The site on the abasic site processing protein from Gammaproteobacteria posed a problem of mixed chemistry. Its helices and loops placed acidic side chains beside small nonpolar patches, so a nanobody had to cover the greasy surface while compensating any carboxylates it took out of water. All structures and changes in binding described here were predicted by a computational model, and none was observed experimentally.

Target sequence: MCGRFTRDFTWQQVREFSHMLDLVVPAEDPAPAWNIAPTDPHPVIVAHGDGGLVQEMRWGLLPPWQKDTKLAFATINARLESVAEKPAFRGAWKQRRAIVPASGYYEWPVIDGKKRPHWIRLAESPVMLFGGVWETRSDGAGGSLLTYSIVTRAADPVIRPVHDRMPLILPPEVLQDWLHGDAEQAMAIAHAVPEPALVFHEVGAAVGNVRNQGAQLIEPLACPADGLFP

Starting nanobody: EVQLVESGGGLVQPGGSLTLSCAASGFTLSKYAMAWYRQAPGKKRELVAGILVYGVTKYADSVKGRFTISRDNAKNSVYLQMNSLRAEDTAVYYCAAAEGGGTNKERRFDYWGQGTLVTVSS

The predicted pose of the binder on its target:
């Protein structure tokens, strides 16, 4: 399950990476966050006009029928294999796909009987873009609550030592058609994108506690021989 | 500089077939989304077919099942196979290229060919 990620980027970096998308960004760069967890707010890119727009959203998509705003951990990820058919996601898959910008994500492989966190990122870019879906609903106070889910798929071989799932990672060339294409085109894109160039290293156990924050969370352990290598 | 040159247009009877070709020069085709647009007299130019960087295709509803877009990166060319042609397919057909995708919007295309006329008539 892809359940933790990092945000350490500027909007200039996002615009440069996604240059093929006409993206409207906030004036201020997002505050860094090195331990984003379900329910945390995060800037998410959605379709707007002919391009994209950043919207703040809560991680954990609320299905259309859910009456309360209680987190459902089953909807923090949407499996590509079923996203078009599952009642919670199929409406969003058709009309409300998203792009979730990140600097990297964590997974907890079991090594020597212990969960040992690893931070995963693109080798050649400070920004990675997850495919996602989103929903909107009334917040009960005259505003709207926006929620999102990260689309996941079977892991590429380089990630299999770490986890059997990975987020759908979008290259810049597909972003326009991911947001603005129809559901069949989006599914075809998801299956056609190349393997991302991912690298990872083991990090300290402090990231396991969602209350811990700070750039030190992504620092490699002193002895990399104790971790997995790509 | 980037050039797109269409060929293969002509006169054909209803029910006939035609293959359009688009030869690209000055860029590596594999990095571009490619499309065919057409413009009939007195009408706006419309998307006919697109092929994204990774080979994903799309078609206008009016041509689905009759037209096939393809690319040959070795020849730096894009093709439009047109089958079961109808009178309403009569138009000037344009090849277009967009770096990095975005085939949903005409303004996303940076480079355009001169066009080739297709006439479907008895």
């Amino acid at each position: 399950m892809c359940g933790r990620f990092t945000r350490d980027f500027t909007w200039q970096q996002v615009r440069e990476f996604s240059h093929m998308l006409d993206l409207v960004v906030p004036a201020e760069d997002p505050a860094p966050a090195w331990n984003i967890a379900p329910t945390d707010p995060h800037p998410v890119i959605v379709a707007h006009g002919d391009g994209g727009l950043v919207q703040e959203m809560r991680w954990g998509l609320l299905p259309p029928w859910q009456k309360d705003t209680k987190l459902a951990f089953a909807t923090i990820n949407a499996r590509l294999e079923s996203v078009a058919e599952k009642p919670a996601f199929r409406g969003a898959w058709k009309q409300r796909r998203a792009i979730v910008p990140a600097s990297g994500y964590y997974e907890w492989p079991v090594i020597d009987g212990k969960k040992r966190p690893h931070w995963i990122r693109l080798a050649e870019s400070p920004v990675m873009l997850f495919g996602g879906v989103w929903e909107t609903r009334s917040d009960g106070a005259g505003g709207s609550l926006l929620t999102y889910s990260i689309v996941t798929r079977a892991a590429d071989p380089v990630i299999r030592p770490v986890h059997d799932r990975m987020p759908l990672i979008l290259p810049p060339e597909v972003l326009q058609d991911w947001l603005h294409g129809d559901a069949e085109q989006a599914m075809a894109i998801a299956h056609a994108v190349p393997e991302p160039a991912l690298v990872f290293h083991e990090v300290g156990a402090a990231v396991g506690n969602v209350r811990n924050q700070g750039a030190q969370l992504i620092e490699p352990l002193a002895c990399p021989a104790d971790g997995l290598f790509p | 500089e980037v050039q797109l040159v269409e060929s293969g247009g002509g006169l054909v009877q209803p029910g006939g077939s035609l293959t359009l070709s688009c030869a690209a020069s000055g860029f590596t085709l594999s990095k571009y989304a490619m499309a065919w647009y057409r413009q009939a007299p007195g009408k706006k130019r419309e998307l006919v077919a697109g092929i994204l960087v990774y080979g994903v295709t799309k078609y206008a509803d009016s041509v689905k099942g009759r037209f096939t877009i393809s690319r040959d990166n070795a020849k730096n060319s894009v093709y439009l196979q047109m089958n079961s042609l109808r009178a309403e397919d009569t138009a000037v057909y344009y090849c277009a290229a967009a770096e990095g995708g975005g085939t949903n919007k005409e303004r996303r295309f940076d480079y355009w060919g001169q066009g080739t006329l297709v006439t479907v008539s008895s």

Residues were numbered sequentially along each chain, without an antibody scheme. At the start, the binder's CDR2 laid L52, V53, Y54 and V56 against a largely helical surface running from target P171 to P194. Its CDR3 hydrogen-bonded to target D177 through G102, T103 and N104, and formed salt bridges to target D50 through K105 and R107. Each design was compared with its parent, the best sequence up to that point.

Design 1 carried G100R, which was predicted to be advantageous. The CDR3 glycine had only grazed target M20 and the stretch from P172 to V174. Arginine rested against M20, hydrogen-bonded to the backbone of target H19 and formed a salt bridge with target D22. Binder R108 also gained contacts with target D22 and Q176. A long cationic side chain probably suited this position because it could reach an acidic loop that glycine left mostly unused. This became the parent.

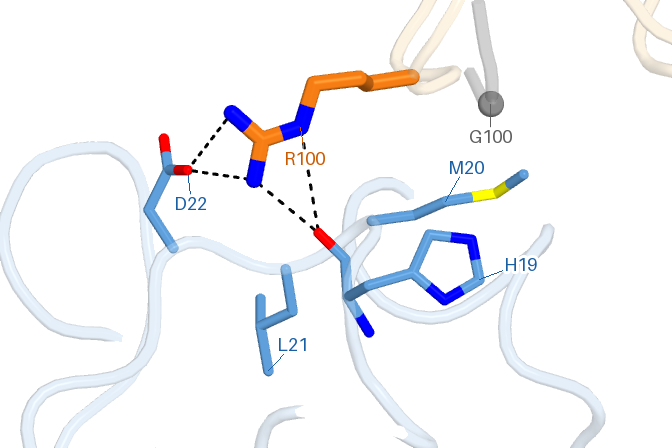
G100R near target H19, M20 and D22, with the old binder laid onto the new pose, the old side chain gray, the new one orange and target residues blue. Here and below, any dashes link polar atoms that lie close in one sampled model; some don't hold up in repeat predictions, and the text doesn't count them.

Design 2 added T103M in CDR3, and the prediction was advantageous. Threonine's hydrogen bond to target Q185 disappeared, while the backbone bond to target D177 survived. Binder R100 settled against target H19 and binder K105 against target H180, although the salt bridges to target D22 were lost. Methionine made no new contact of its own, so the contacts did not readily explain the gain. The parent now held G100R and T103M.

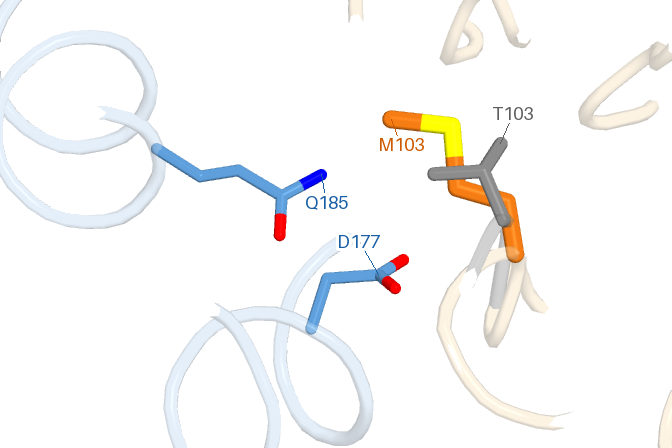
T103M beside target D177 and Q185.

In design 3, R108Y was predicted to be damaging. The CDR3 arginine had hydrogen-bonded to the backbones of target L21 and D50, bridging two loops. Tyrosine kept the D50 bond and lay against target D50 and Q176, but let go of L21, and binder R100 lost its hold on target H19. Reduced contact with that loop may have accounted for the cost. The parent was retained.

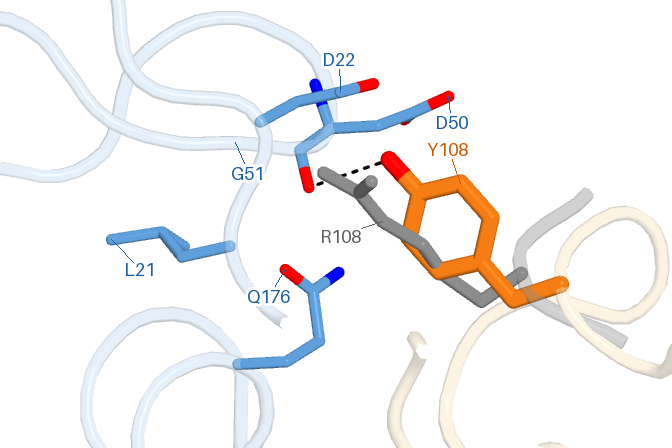
R108Y among target L21, D22, D50 and Q176.

Design 4 combined Y54R and V56I, a pair predicted to be severely damaging. In the parent, the Y54 ring covered target P171, V174, A192 and P194, and the residue hydrogen-bonded to target E173. Binder V56 sat on target A188 and I189. The variant could not be placed reliably, leaving no new contacts to inspect. Putting a charge on a mostly nonpolar patch was a plausible cause, but it could not be separated from the extra bulk of isoleucine.

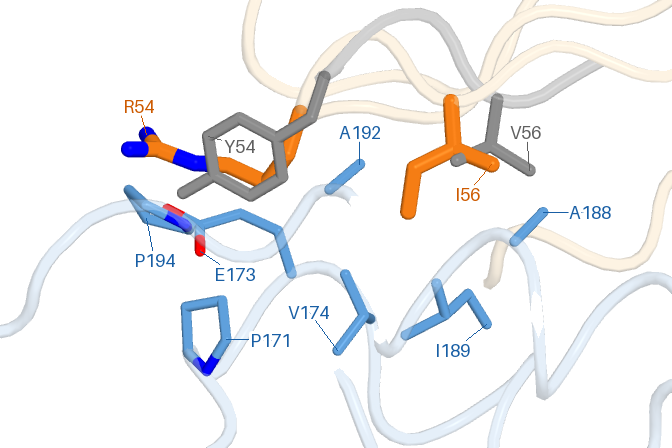
Y54R and V56I with target P171, E173, V174, A188, I189, A192 and P194.

For design 5, with V53K and N104W, the prediction was strongly damaging. Binder V53 had leaned on target E173, and binder N104 had hydrogen-bonded to target D177 and Q185 while touching H180. No trustworthy binding geometry emerged. Tryptophan may have been too large for the polar niche that asparagine occupied, though the lysine could also have contributed.

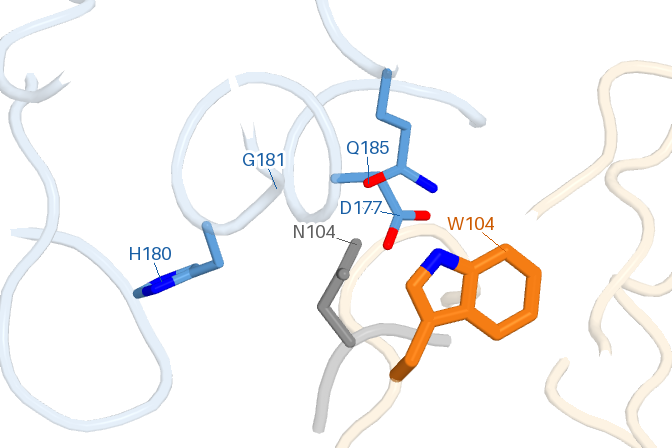
N104W near target D177, H180 and Q185, with the variant laid onto the earlier design's pose.

Design 6 paired R100G with M103N and was predicted to be highly damaging. Restoring glycine removed the contacts with target H19. Binder N103 bonded to target Q185, but the backbone bonds from binder positions 103 and 104 to target D177 were gone. The result agreed with design 1 on the value of arginine over glycine, although the loosened grip on D177 offered an equally reasonable explanation.

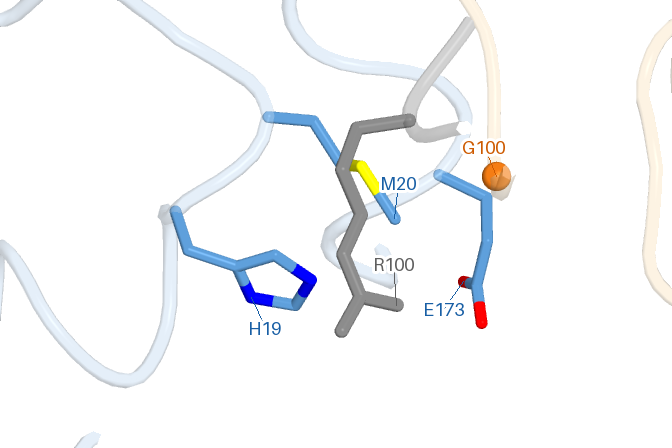
R100G with target H19, M20 and E173.

R100L and R108K, together in design 7, were predicted to be damaging. Leucine still touched target H19, but its side chain could not hydrogen-bond to it. Lysine formed a salt bridge with target D22 while giving up arginine's bonds to the backbones of target L21 and D50. An added charge pair apparently did not repay the lost hydrogen bonds, though neither substitution was tested alone.

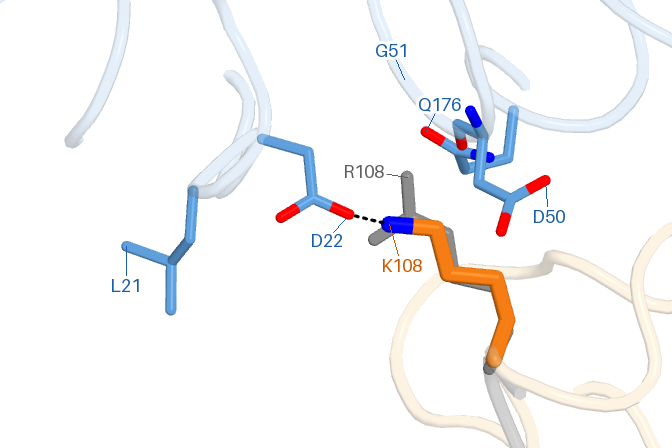
R108K among target L21, D22, D50 and Q176.

Design 8 introduced G101K, predicted to be severely damaging. This CDR3 glycine had made only glancing contact with target E173 and D177, and the lysine variant had no dependable placement. The nearby acids might have seemed inviting for a cation, but the loop probably needed glycine's small size or backbone freedom to lie against the helix.

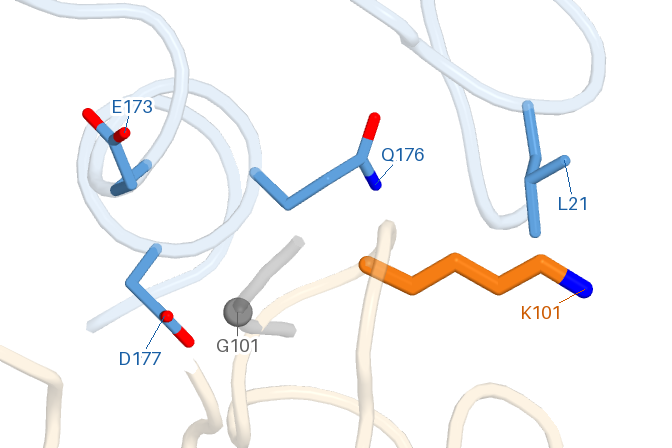
G101K near target L21, E173, Q176 and D177, with the variant laid onto the earlier design's pose.

With V53R in design 9, the predicted effect was damaging. Arginine preserved valine's contact with target E173 and added a salt bridge to it. In CDR3, binder R100 and R108 paired with target D22, but R100 left target H19 and binder N104 lost its backbone bond to target D177. Salt bridges carry a desolvation cost, and these may have returned too little to offset the disturbance in CDR3.

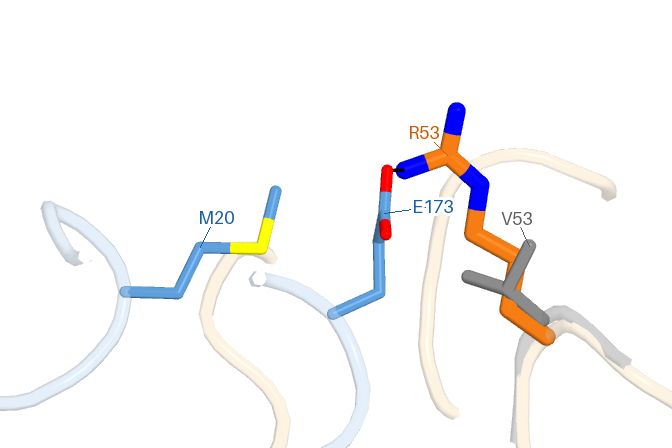
V53R beside target M20 and E173.

Design 10 tested L52Y, which was predicted to be strongly damaging. The CDR2 leucine had rested on target D177 and I189, and with tyrosine the complex could not be modelled with confidence. The larger, rigid ring may have crowded the spot where CDR3 met D177.

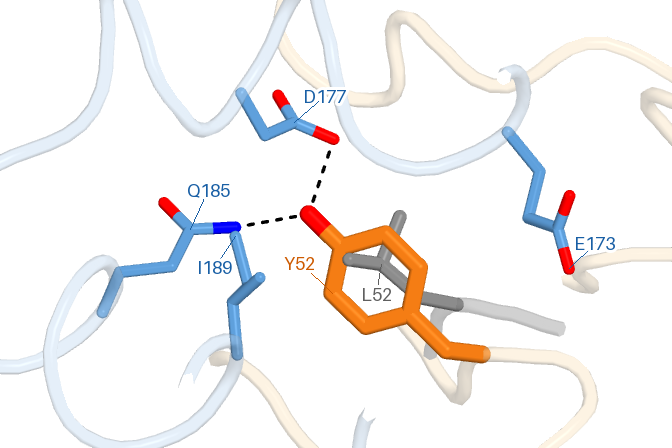
L52Y with target E173, D177, Q185 and I189.

Design 11 contained G102Q and K105N, and the combination was predicted to be very damaging. Glutamine reached target H180, but the backbone bonds from binder positions 102 and 104 to target D177 disappeared. The shorter, neutral N105 scarcely reached target D50, where lysine had made a salt bridge. Contacts at both acids thus suffered, and new salt bridges from binder K58 to target D182 and binder R100 to target D22 evidently did not compensate.

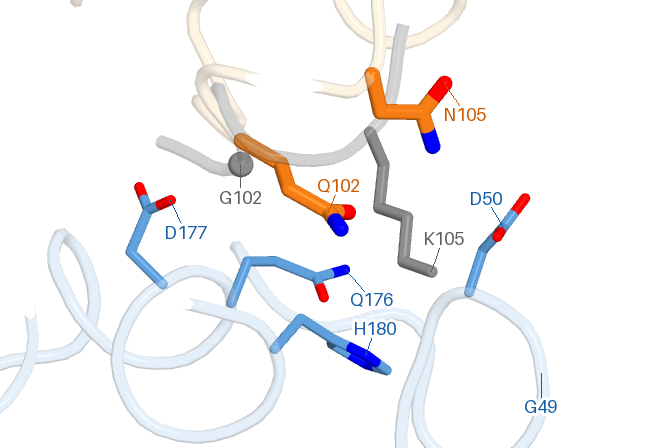
G102Q and K105N near target D50, Q176, D177 and H180.

G102I alone, in design 12, was predicted to be damaging. Isoleucine merely brushed target D177, to which glycine's backbone had bonded, and binder N104 again lost its backbone bond there. Binder R100 shifted from target H19 toward M20 and D22. Since polar and nonpolar replacements were accompanied by the same losses at D177, glycine probably allowed a turn that larger residues distorted.

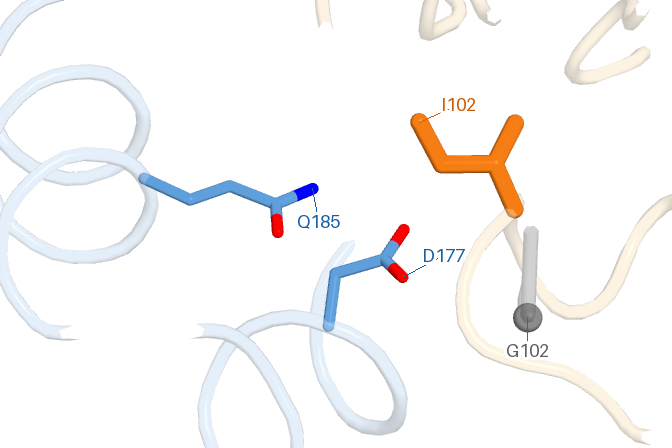
G102I beside target D177 and Q185, with the old binder laid onto the new pose.

Design 13 brought together R100N and N104L, with a heavily damaging predicted effect. Binder N100 retained both the hydrogen bond and the packing with target H19. Binder L104 lay against target D177 and H180 without asparagine's hydrogen bonds, and the backbones of binder G102 and M103 also released D177. This pointed toward the loss of the amide at 104, without isolating it. Design 2 remained the parent.

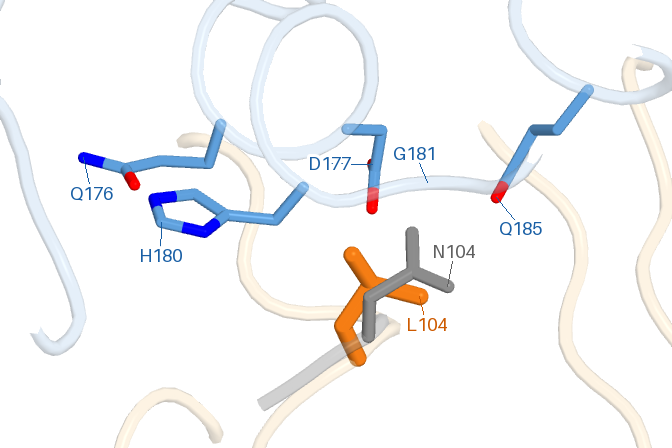
N104L among target Q176, D177, H180 and Q185.

Design 14 combined L52N with R108Y and was predicted to be advantageous. Asparagine gave up leucine's packing on target D177 and I189, only skimming V174 and I189. Tyrosine bonded to the backbone of target D50 and rested on Q176. Binder R100 moved from target H19 to M20, and binder G102 lost its bond to target D177. Because R108Y alone had been unfavorable on the same parent, L52N made the difference, at least alongside tyrosine. The contacts did not show why, though a smaller polar residue may have been a better neighbor for the D177 carboxylate. Both substitutions were kept.

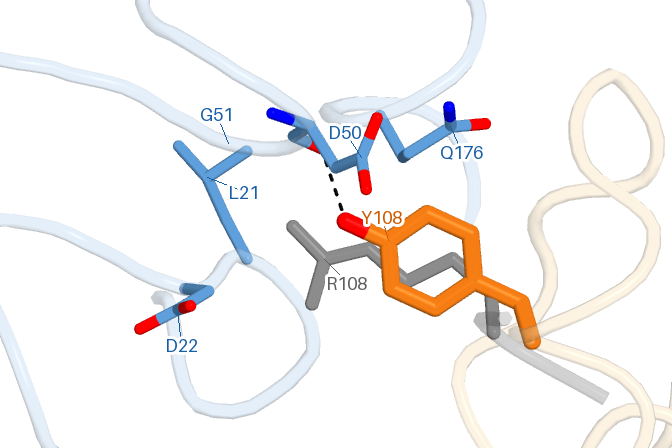
R108Y with target L21, D22, D50 and Q176.

Design 14 was the best overall. Together, its L52N, G100R, T103M and R108Y substitutions were predicted to be strongly advantageous relative to the start, and its interface was modelled with confidence.

Final nanobody: EVQLVESGGGLVQPGGSLTLSCAASGFTLSKYAMAWYRQAPGKKRELVAGINVYGVTKYADSVKGRFTISRDNAKNSVYLQMNSLRAEDTAVYYCAAAERGGMNKERYFDYWGQGTLVTVSS

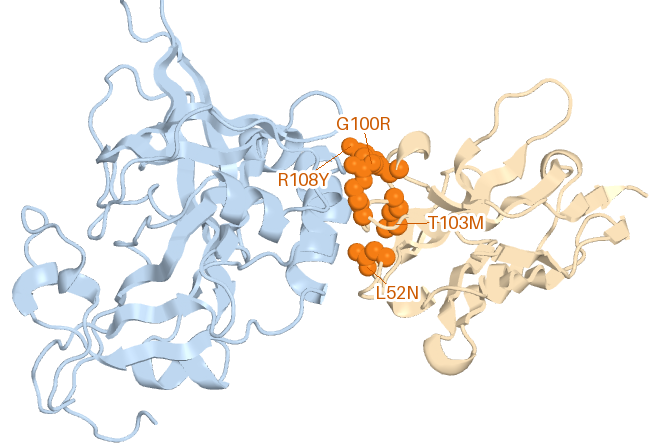
The whole final complex, with the target pale blue, the binder pale orange and the side chains that differ from the start as orange spheres.

The predictions favored a binder with an aromatic Y54 and a compact V56 over the target's nonpolar patch, and valine rather than arginine at position 53. In CDR3, they favored glycines at 101 and 102, methionine over threonine at 103, and an amide at 104, with the backbone of 103 and 104 bonding to target D177. Arginine at binder position 100 reached the loop around target M20, while cationic binder K105 and R107 paired with target D50. Tyrosine at binder position 108 was favored only in company with the small, polar N52. The changes to avoid were added bulk at binder positions 52, 101 and 102, and positive charge introduced merely because an acid lay nearby. On the less direct evidence of paired substitutions, so were a charge at 54, a hydrophobic residue at 104 and loss of the cation at 105.